Researcher: The target is an archaeal DUF4258 domain-containing protein: MDILNKIKSAIIKGNINITDHADTRIVEWDISDDELYDSVLNGQVIEEYTDDKPFPSCLIYGMSNNKYIHSVWAYSEEQDIAVVITVYIPDKNKWIDYKIRK

The starting binder is a nanobody, numbered sequentially rather than by an antibody scheme: EVQLVESGGGTVQPGGSLRLSCEVSGTTFRIYEMGWDRQAPGKQRELVATIFLDGSTYYADSVKGRFAISRDKDKNTVYLEMNNLKPEDTAVYYCDVLTFDGAYLGTYYSWGQGTQVTVSS

Modelled complex:
């Protein structure tokens, strides 16, 4: 099972840890928790960091309520928990359709 | 053990420019965000600029259009180009980085000692 499917499964189970930093970013960008989760559940991985320590992480793109959301997630297989590292609205000038690097 | 070393501060006249640099070392973890905060005497520390993992940027309203953040991913170095400086920009500028600490399933925020920027006529 790939990291996105593990993260989606964790979201459905409610096995989510939103870090204090990510919570701050969500407020700063005026994104709700539900908008974040929706963007991931209907989203796609655009970069994957599978060899990173301490856990694999990935950059996910998705839309919710006309917001183009990038979110960075780690997944702990040991604890079966998805961790939100940070969330932001990407600069459209750096991406084609917010998912292919220019 | 993350070490951040700021440089490039100094004294300039209003309308002047400075370029701050910050070299980051001592970590093998991915740096998810890099940025700059500032603190003027008697004021709370405030966010100035952030550069995200994909290179997207965020700026405080007070510096938007005047400051530019960038990074050199090969050297773990972040820069702040400051143009059209105003007396209100006088502060100690701190660079900061965000890493993930899997032992606590949380983020770890580190910052340096700061570099002084003084804008006076």
């Amino acid at each position: 099972m790939d990291i996105l499917n593990k993260i989606k499964s964790a979201i459905i189970k409610g096995n989510i840890n939103i870090t204090d930093h990510a919570d701050t970013r969500i407020v700063e960008w005026d994104i709700s928790d539900d908008e974040l989760y929706d963007s991931v559940l209907n989203g796609q991985v655009i970069e994957e960091y599978t060899d990173d320590k301490p856990f694999p992480s990935c950059l996910i793109y998705g839309m919710s309520n006309n917001k183009y959301i990038h979110s960075v997630w780690a997944y702990s297989e040991e604890q079966d928990i998805a961790v939100v590292i940070t969330v932001y609205i990407p600069d459209k000038n750096k991406w084609i359709d917010y998912k292919i690097r220019k | 053990e993350v070490q951040l070393v700021e440089s490039g501060g100094g004294t300039v006249q209003p309308g002047g420019s400075l370029r701050l640099s910050c070299e980051v070392s001592g970590t093998t973890f991915r740096i998810y965000e890099m940025g700059w905060d500032r603190q003027a005497p008697g004021k709370q520390r405030e966010l100035v600029a952030t550069i995200f993992l994909d290179g997207s940027t965020y700026y405080a309203d007070s510096v938007k259009g005047r400051f530019a953040i960038s990074r050199d991913k090969d050297k773990n170095t972040v820069y702040l180009e400051m143009n059209n400086l105003k007396p209100e920009d006088t502060a100690v500028y701190y660079c900061d980085v965000l890493t993930f600490d899997g032992a606590y399933l949380g983020t770890y925020y580190s910052w340096g000692q700061g570099t002084q920027v003084t804008v006076s006529s």

How does it sit?

Modeller: All the structures and binding effects here are computed, and none is measured. In the binder's CDR1, Arg30 pairs with target Asp52, Tyr32 lies on target Ser57, Val72 and Ile85, and Glu33 engages target His21, Arg25 and Thr86. CDR2 covers target Trp29, Tyr88 and the loop around Asp91. CDR3 stretches from target His21 to Phe55. This design is the first reference, and a variant replaces it only if predicted to bind better.

Researcher: Is the variant with Gly55Asn and Thr57Ile, both in CDR2, going to bind worse?

Modeller: Yes, worse by prediction. Thr57's backbone hydrogen bond to target Asp91 disappears, and isoleucine finds no stable partner. Asn55 only grazes target Lys94, much as glycine does, so nothing seems to compensate.

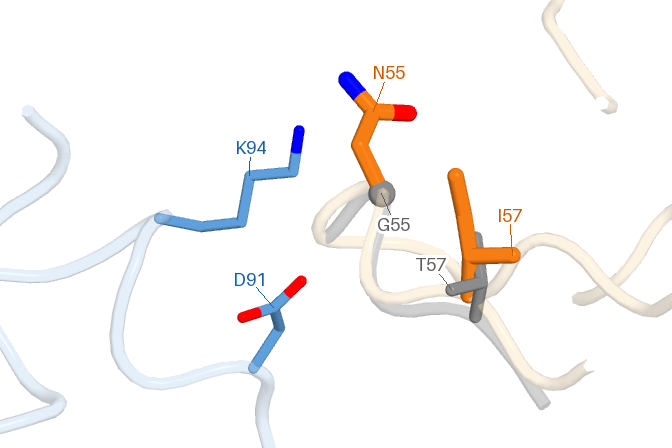
Gly55Asn and Thr57Ile near target Asp91 and Lys94, with old side chains gray, new ones orange and target residues blue. The close-ups each come from a single predicted structure, whose polar contacts are dashed; only those that persist from model to model count as bonds in the text.

Researcher: With Leu53Ile in CDR2 and Phe100Gln and Leu105Ala in CDR3, would the binder hold on more firmly?

Modeller: Yes, more firmly in the model. Gln100 gives up phenylalanine's hydrophobic contacts with target Ala74, Val83 and Ile85, but hydrogen-bonds to the backbone of target Phe55, which may suit this loop better. Ala105 keeps only leucine's contact with that Phe55, Ile53 stays on target Tyr49, and binder Thr50 gains a bond to target Arg25. All three changes enter the reference and share the credit.

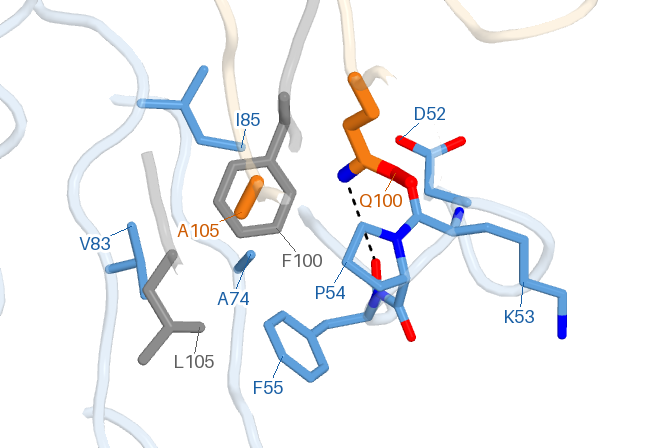
Phe100Gln and Leu105Ala with target Lys53, Pro54, Phe55, Val83 and Ile85.

Researcher: Are Phe52Leu and Ser56Thr in CDR2, with Gly106His in CDR3, a gain, a loss or neutral?

Modeller: A predicted loss. Phe52 spans target Arg25, Trp29 and Tyr88, whereas leucine reaches only Tyr88. Thr56 loses serine's packing and its bond to target Asp91's backbone, and His106 hardly meets the target. The missing ring may loosen CDR2 as a whole.

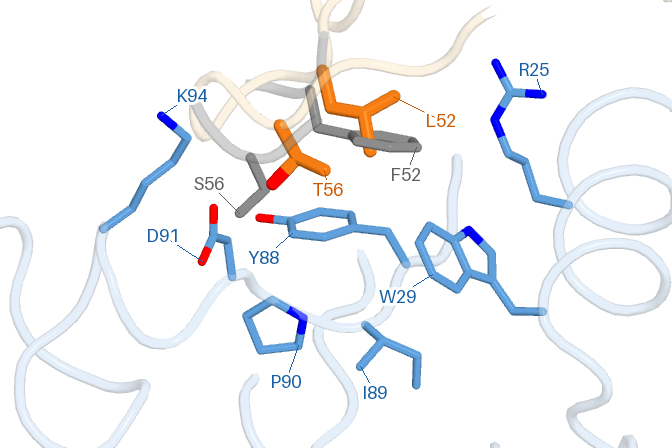
Phe52Leu and Ser56Thr with target Arg25, Trp29, Tyr88 and Asp91.

Researcher: Would Arg30Lys, Asp54Asn and Gly102Lys, one in each CDR, bind less well than the reference?

Modeller: Yes, far less well, as computed. Lys30 stays against target Asp52 but lacks arginine's salt bridge. Asn54 loses aspartate's hydrogen bond to target Trp95, though it gains bonds to target His70 and Arg101, and binder Ser56 slips off target Pro90 and Asp91. Position 102 remains peripheral, so the other two changes are likelier causes.

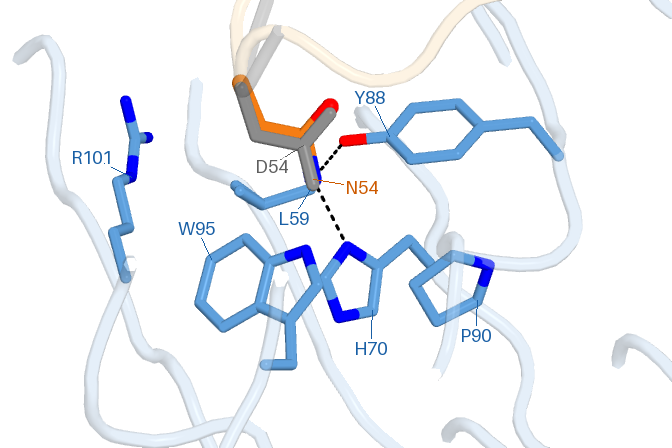
Asp54Asn with target His70, Tyr88, Trp95 and Arg101.

Researcher: Do Phe52Tyr and Gln100Lys strengthen binding?

Modeller: No, predicted binding stays about the same, so the reference stands. Tyr52 keeps the ring's packing and adds hydrogen bonds to target Arg25 and Trp29, while binder Thr50 loses its bond to that arginine. Lys100 preserves the bond to target Phe55's backbone but leaves Pro54. These exchanges may roughly cancel.

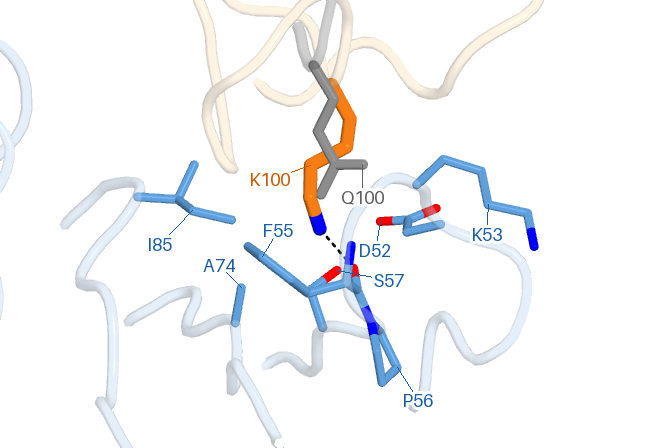
Gln100Lys with target Asp52, Lys53 and Phe55.

Researcher: Is a variant carrying Glu33Tyr, Ile53Leu and Thr57Tyr going to bind worse?

Modeller: Yes, it is predicted far worse, and no reliable pose emerges. Leu53 is simply the starting residue. Tyr57 adds bulk near target Asp91, but I suspect Tyr33 more: a neutral ring cannot reproduce glutamate's salt bridge to target Arg25 and may crowd target His21 and Thr86.

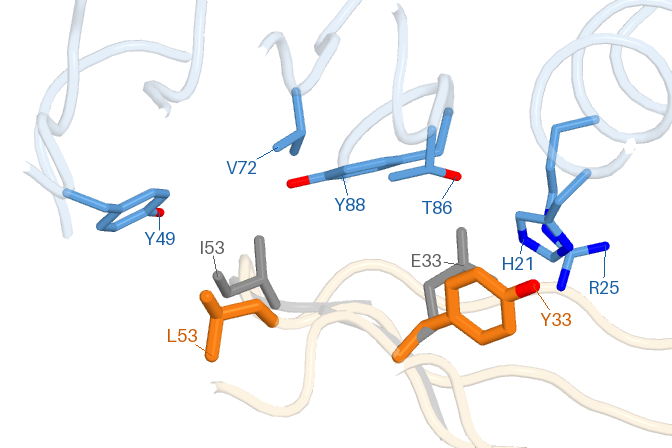
Glu33Tyr and Ile53Leu laid onto the earlier design's pose, near target His21, Arg25, Tyr49 and Thr86.

Researcher: Would Gly55Lys, together with Leu98Ser in CDR3, give a firmer hold?

Modeller: No, a less firm one in the prediction. Leu98 rests on target His21, which little serine hardly reaches, and binder Glu33 stops packing against target Thr86. Lys55 makes more contact than glycine, but with target Lys94, another positive residue. Either change could be costly.

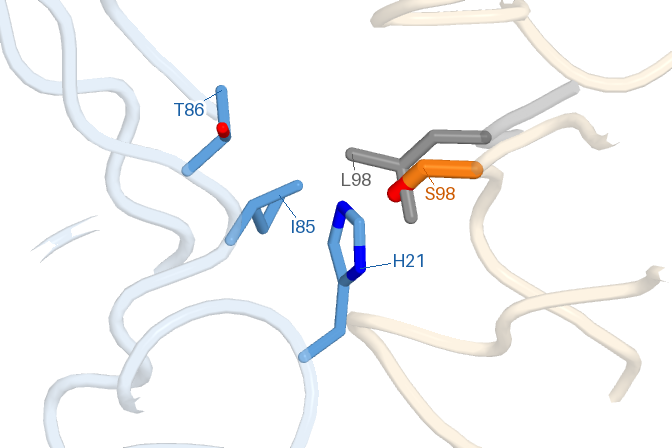
Leu98Ser with target His21, Ile85 and Thr86.

Researcher: How would you label Tyr58Leu in CDR2 plus Gly102Lys: gain, loss or neutral?

Modeller: A computed gain, and both join the reference. Leucine takes over tyrosine's place on target Trp29, while Lys102, like glycine, just brushes target Pro54. Binder Phe29 and Tyr32 add packing on target Pro54 and Ser57 respectively, although binder Thr57 and Ala105 lose contacts. The changed residues' own contacts don't explain the improvement.

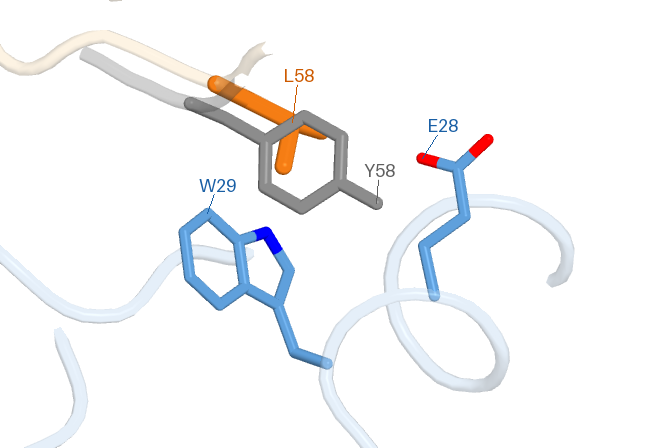
Tyr58Leu with target Glu28 and Trp29.

Researcher: Would Arg30Gly, Tyr32Phe and Ser56Asn bind less well than this reference?

Modeller: Yes, far less well by prediction, with no trustworthy pose. Glycine removes the side chain that pairs with target Asp52, and phenylalanine lacks the hydroxyl Tyr32 can offer target Asp52 and Ser57. Stripping both plausibly unmoors CDR1, though Asn56, replacing a snug serine by target Pro90, may contribute.

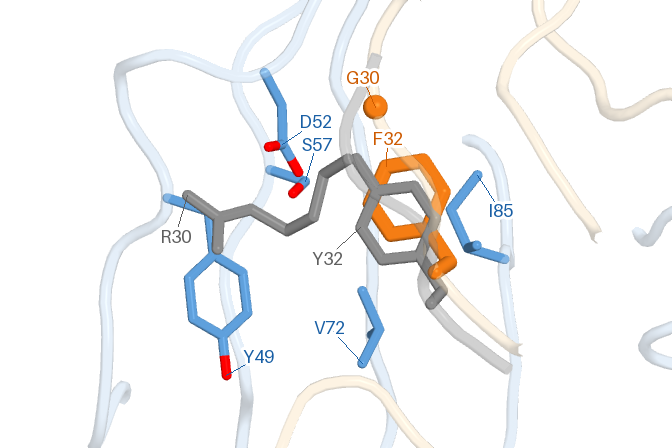
Tyr32Phe and Arg30Gly with target Tyr49, Asp52, Ser57, Val72 and Ile85.

Researcher: Do Ser56Thr and Leu58Arg, with Tyr109Lys in CDR3, strengthen binding?

Modeller: Yes, they strengthen predicted binding, and all three are carried forward. Arg58 still lies on target Trp29 but also reaches Glu28, hydrogen-bonding to its backbone. A long, positive side chain plausibly suits this aromatic and acidic pair. Thr56 keeps all of serine's contacts here, with Phe52 intact, and binder Ile53 adds target Tyr88. Lys109 trades packing on target His21 for a place near positive Arg25, so it may be a cost the others outweigh.

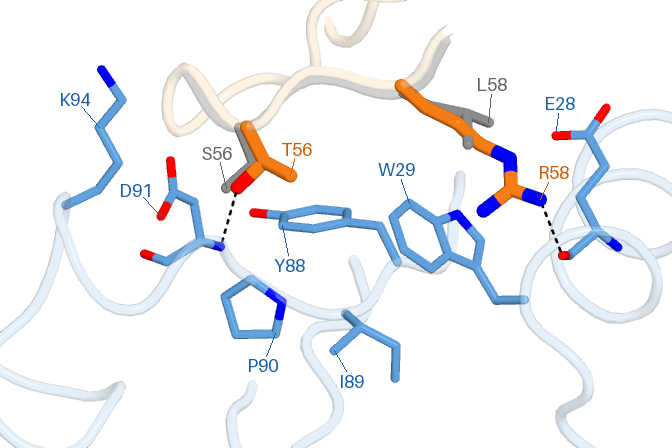
Ser56Thr and Leu58Arg with target Glu28, Trp29, Tyr88, Pro90 and Asp91.

Researcher: Is the Glu33Asp, Phe52Val and Thr56His variant going to bind worse?

Modeller: Yes, far worse in the model. Asp33 retains glutamate's contacts, which points toward CDR2. Val52 touches only target Tyr88, abandoning Arg25 and Trp29, and His56 leaves the target's Asp91 loop for Trp29. Binder Ile53 and Asp54 also lose contacts with target Tyr88.

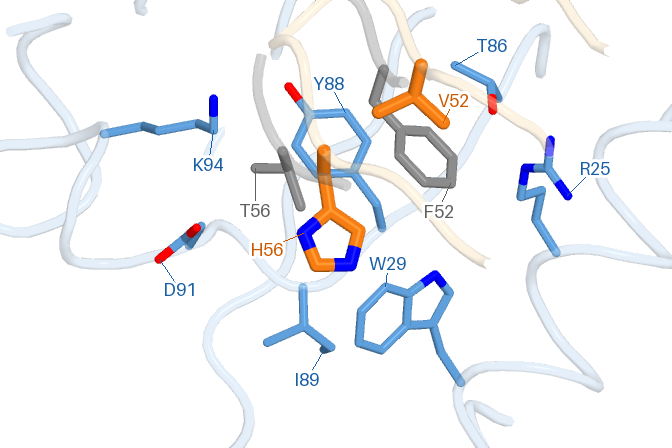
Thr56His and Phe52Val with target Arg25, Trp29, Tyr88 and Asp91.

Researcher: With Glu33Gln, Phe52Asp and Ala105Ser, would the binder grip more firmly?

Modeller: No, the expected grip is much weaker, and the pose shifts. Neutral Gln33 keeps only packing on target His21. Asp52 of the binder takes over the salt bridge to target Arg25 but leaves target Trp29 and Tyr88. Ser105 loses alanine's backbone bond to target Asn17, and binder Tyr32 loses its hydrogen bonds. Relocating the charge apparently cannot preserve the fit.

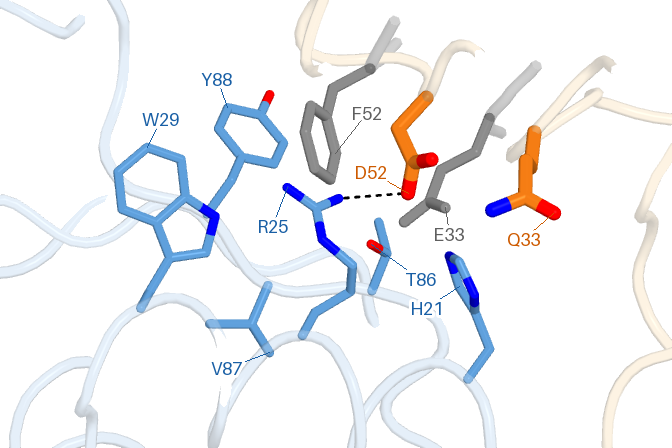
Phe52Asp and Glu33Gln with target His21, Arg25, Trp29, Thr86 and Tyr88.

Researcher: Gain, loss or neutral for Glu33Ser with Gly55Ser?

Modeller: A large predicted loss. Ser33 is short and uncharged, and merely skims target His21, forfeiting glutamate's bonds to that histidine, Arg25 and Thr86. Ser55 gains a hydrogen bond to target Lys94 and binder Asp54 pairs with target Arg25, but binder Tyr32 and Phe52 lose contacts. Glu33 seems to help position its neighbours.

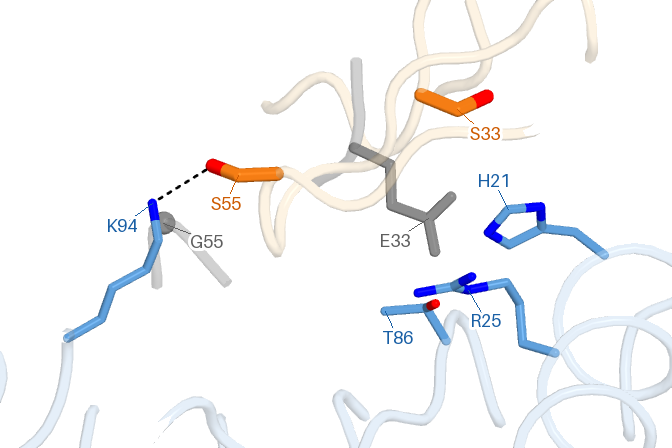
Glu33Ser and Gly55Ser with target His21, Arg25, Thr86 and Lys94.

Researcher: Would Thr56Ser, Arg58Tyr and Gln100Phe, all returns to starting residues, bind less well than the reference?

Modeller: Yes, far less well, as modelled. Ser56 matches threonine's contacts. Tyr58 keeps target Trp29 but loses Glu28, and Phe100 regains its hydrophobic patch at the price of the bond to target Phe55's backbone. Those two backbone hydrogen bonds may matter more than aromatic bulk, though their shares can't be separated.

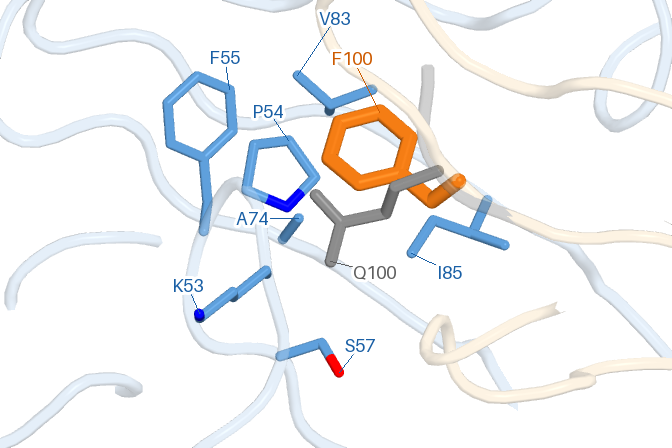
Gln100Phe with target Pro54, Phe55, Ala74, Val83 and Ile85.

Researcher: Do Thr50Ile in CDR2, Arg58Lys and Leu98His strengthen binding?

Modeller: No, computed binding gets much weaker. Lys58 keeps the charge and the contact with target Trp29, yet misses Glu28, suggesting that arginine's guanidinium group matters. His98 hydrogen-bonds to target His21 but gives up leucine's packing on target Ile85. Ile50, like threonine, makes only glancing contact.

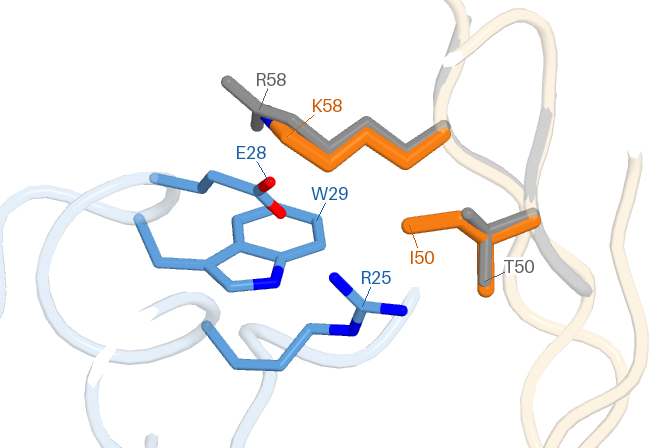
Arg58Lys and Thr50Ile with target Arg25, Glu28 and Trp29.

Researcher: Is the Arg30Tyr and Leu98Thr variant going to bind worse?

Modeller: Yes, the prediction is far worse. Tyr30 still lies on target Tyr49 and Asp52 but cannot form the salt bridge. Thr98 keeps target His21 and loses Ile85. Binder Phe29, Tyr32 and Asp54 each shed a contact too, so the effect seems to spread across the interface.

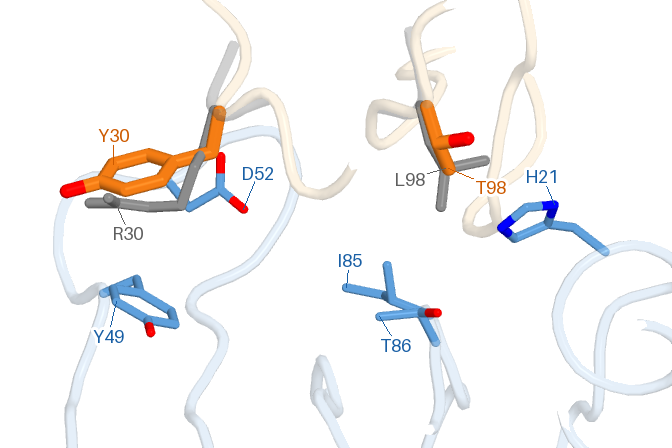
Arg30Tyr and Leu98Thr with target His21, Tyr49, Asp52 and Ile85.

Researcher: Would Phe52Asp with Gly55Asp hold the target more firmly?

Modeller: No, less firmly by prediction. The new aspartates form salt bridges, position 52 with target Arg25 and position 55 with target Lys94. However, the ring's packing on target Trp29 and Tyr88 is gone, the carboxylate replacing it sits near negative target Glu28, and binder Glu33 loses its bonds to target His21 and Arg25. The added acid appears to compete with Glu33.

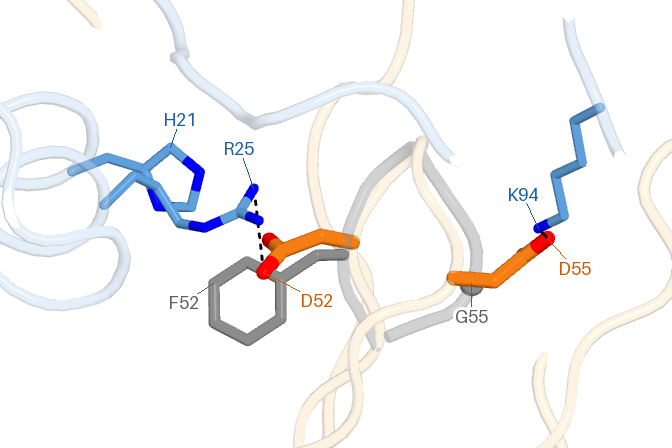
Phe52Asp and Gly55Asp with target His21, Arg25 and Lys94, the old binder laid onto the new pose.

Researcher: Which label fits Arg30Asn, Phe52Tyr and Gly106Arg: gain, loss or neutral?

Modeller: A loss, predicted to be large. Asn30 hydrogen-bonds to target Asp52 but offers no charge pairing. Arg106 finds no lasting partner where glycine skirts the surface, and neighbouring binder Thr107 comes off target Thr19. Tyr52 adds the same bonds as in the earlier neutral variant, so positions 30 and 106 are more suspect.

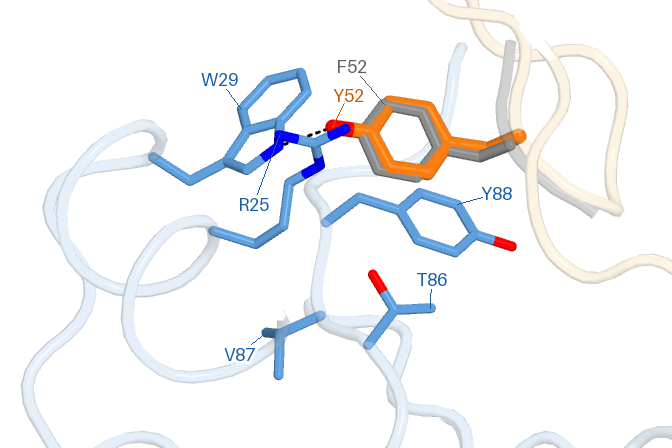
Phe52Tyr with target Arg25, Trp29 and Tyr88.

Researcher: Would Phe29Tyr and Glu33Arg in CDR1, with Thr107Ser in CDR3, bind less well than the reference?

Modeller: Yes, far less well in the calculation, which yields no dependable pose. Arg33 reverses the charge facing target Arg25, making repulsion a likely cause. The subtler changes affect Phe29, which rests on target Lys53 and Pro54, and Thr107, on target Thr19 and Ile85; their effects are unresolved.

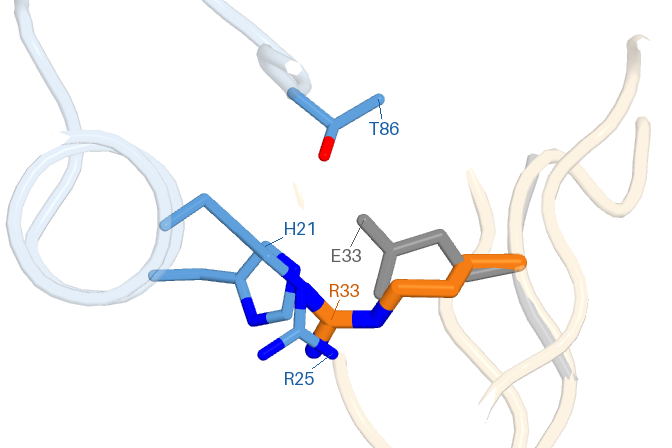
Glu33Arg laid onto the earlier design's pose, near target His21, Arg25 and Thr86.

Researcher: Which design is best overall?

Modeller: The one carrying Leu53Ile, Ser56Thr, Tyr58Arg, Phe100Gln, Gly102Lys, Leu105Ala and Tyr109Lys. It is predicted to bind far better than the start, with a confidently modelled interface.

Its sequence is: EVQLVESGGGTVQPGGSLRLSCEVSGTTFRIYEMGWDRQAPGKQRELVATIFIDGTTRYADSVKGRFAISRDKDKNTVYLEMNNLKPEDTAVYYCDVLTQDKAYAGTYKSWGQGTQVTVSS

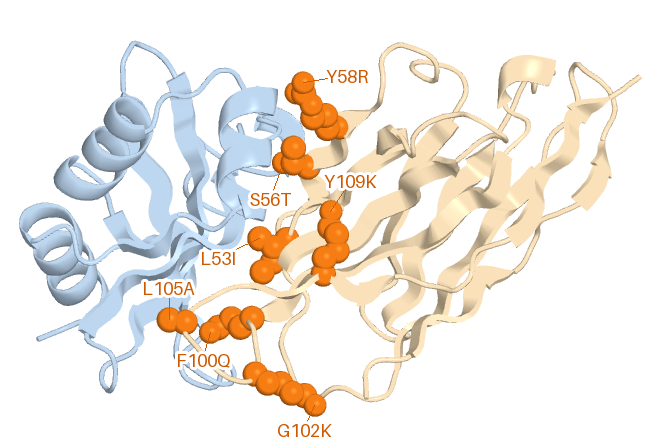
The final complex, with the target pale blue, the binder pale orange and side chains that differ from the start as orange spheres.

Researcher: What does this target want from a binder?

Modeller: The changes come in groups, so each preference is an inference. In CDR1, the predictions favor Glu33 facing target His21, Arg25 and Thr86, with Arg30 and Tyr32 holding target Asp52 and Ser57. In CDR2, they favor an aromatic ring at 52 across target Arg25, Trp29 and Tyr88, aspartate at 54 by target Trp95, a small serine or threonine at 56, and arginine at 58 reaching target Glu28. In CDR3, they favor leucine at 98 against target His21 and Ile85, and a side chain at 100, such as glutamine, that can bond to target Phe55's backbone.

They disfavor removing or reversing the charges at binder positions 30 and 33, losing the ring at 52, making 98 polar, and replacing the glycines at 55 and 106. New hydrogen bonds or salt bridges are not expected to help when they displace the contacts that hold the pose.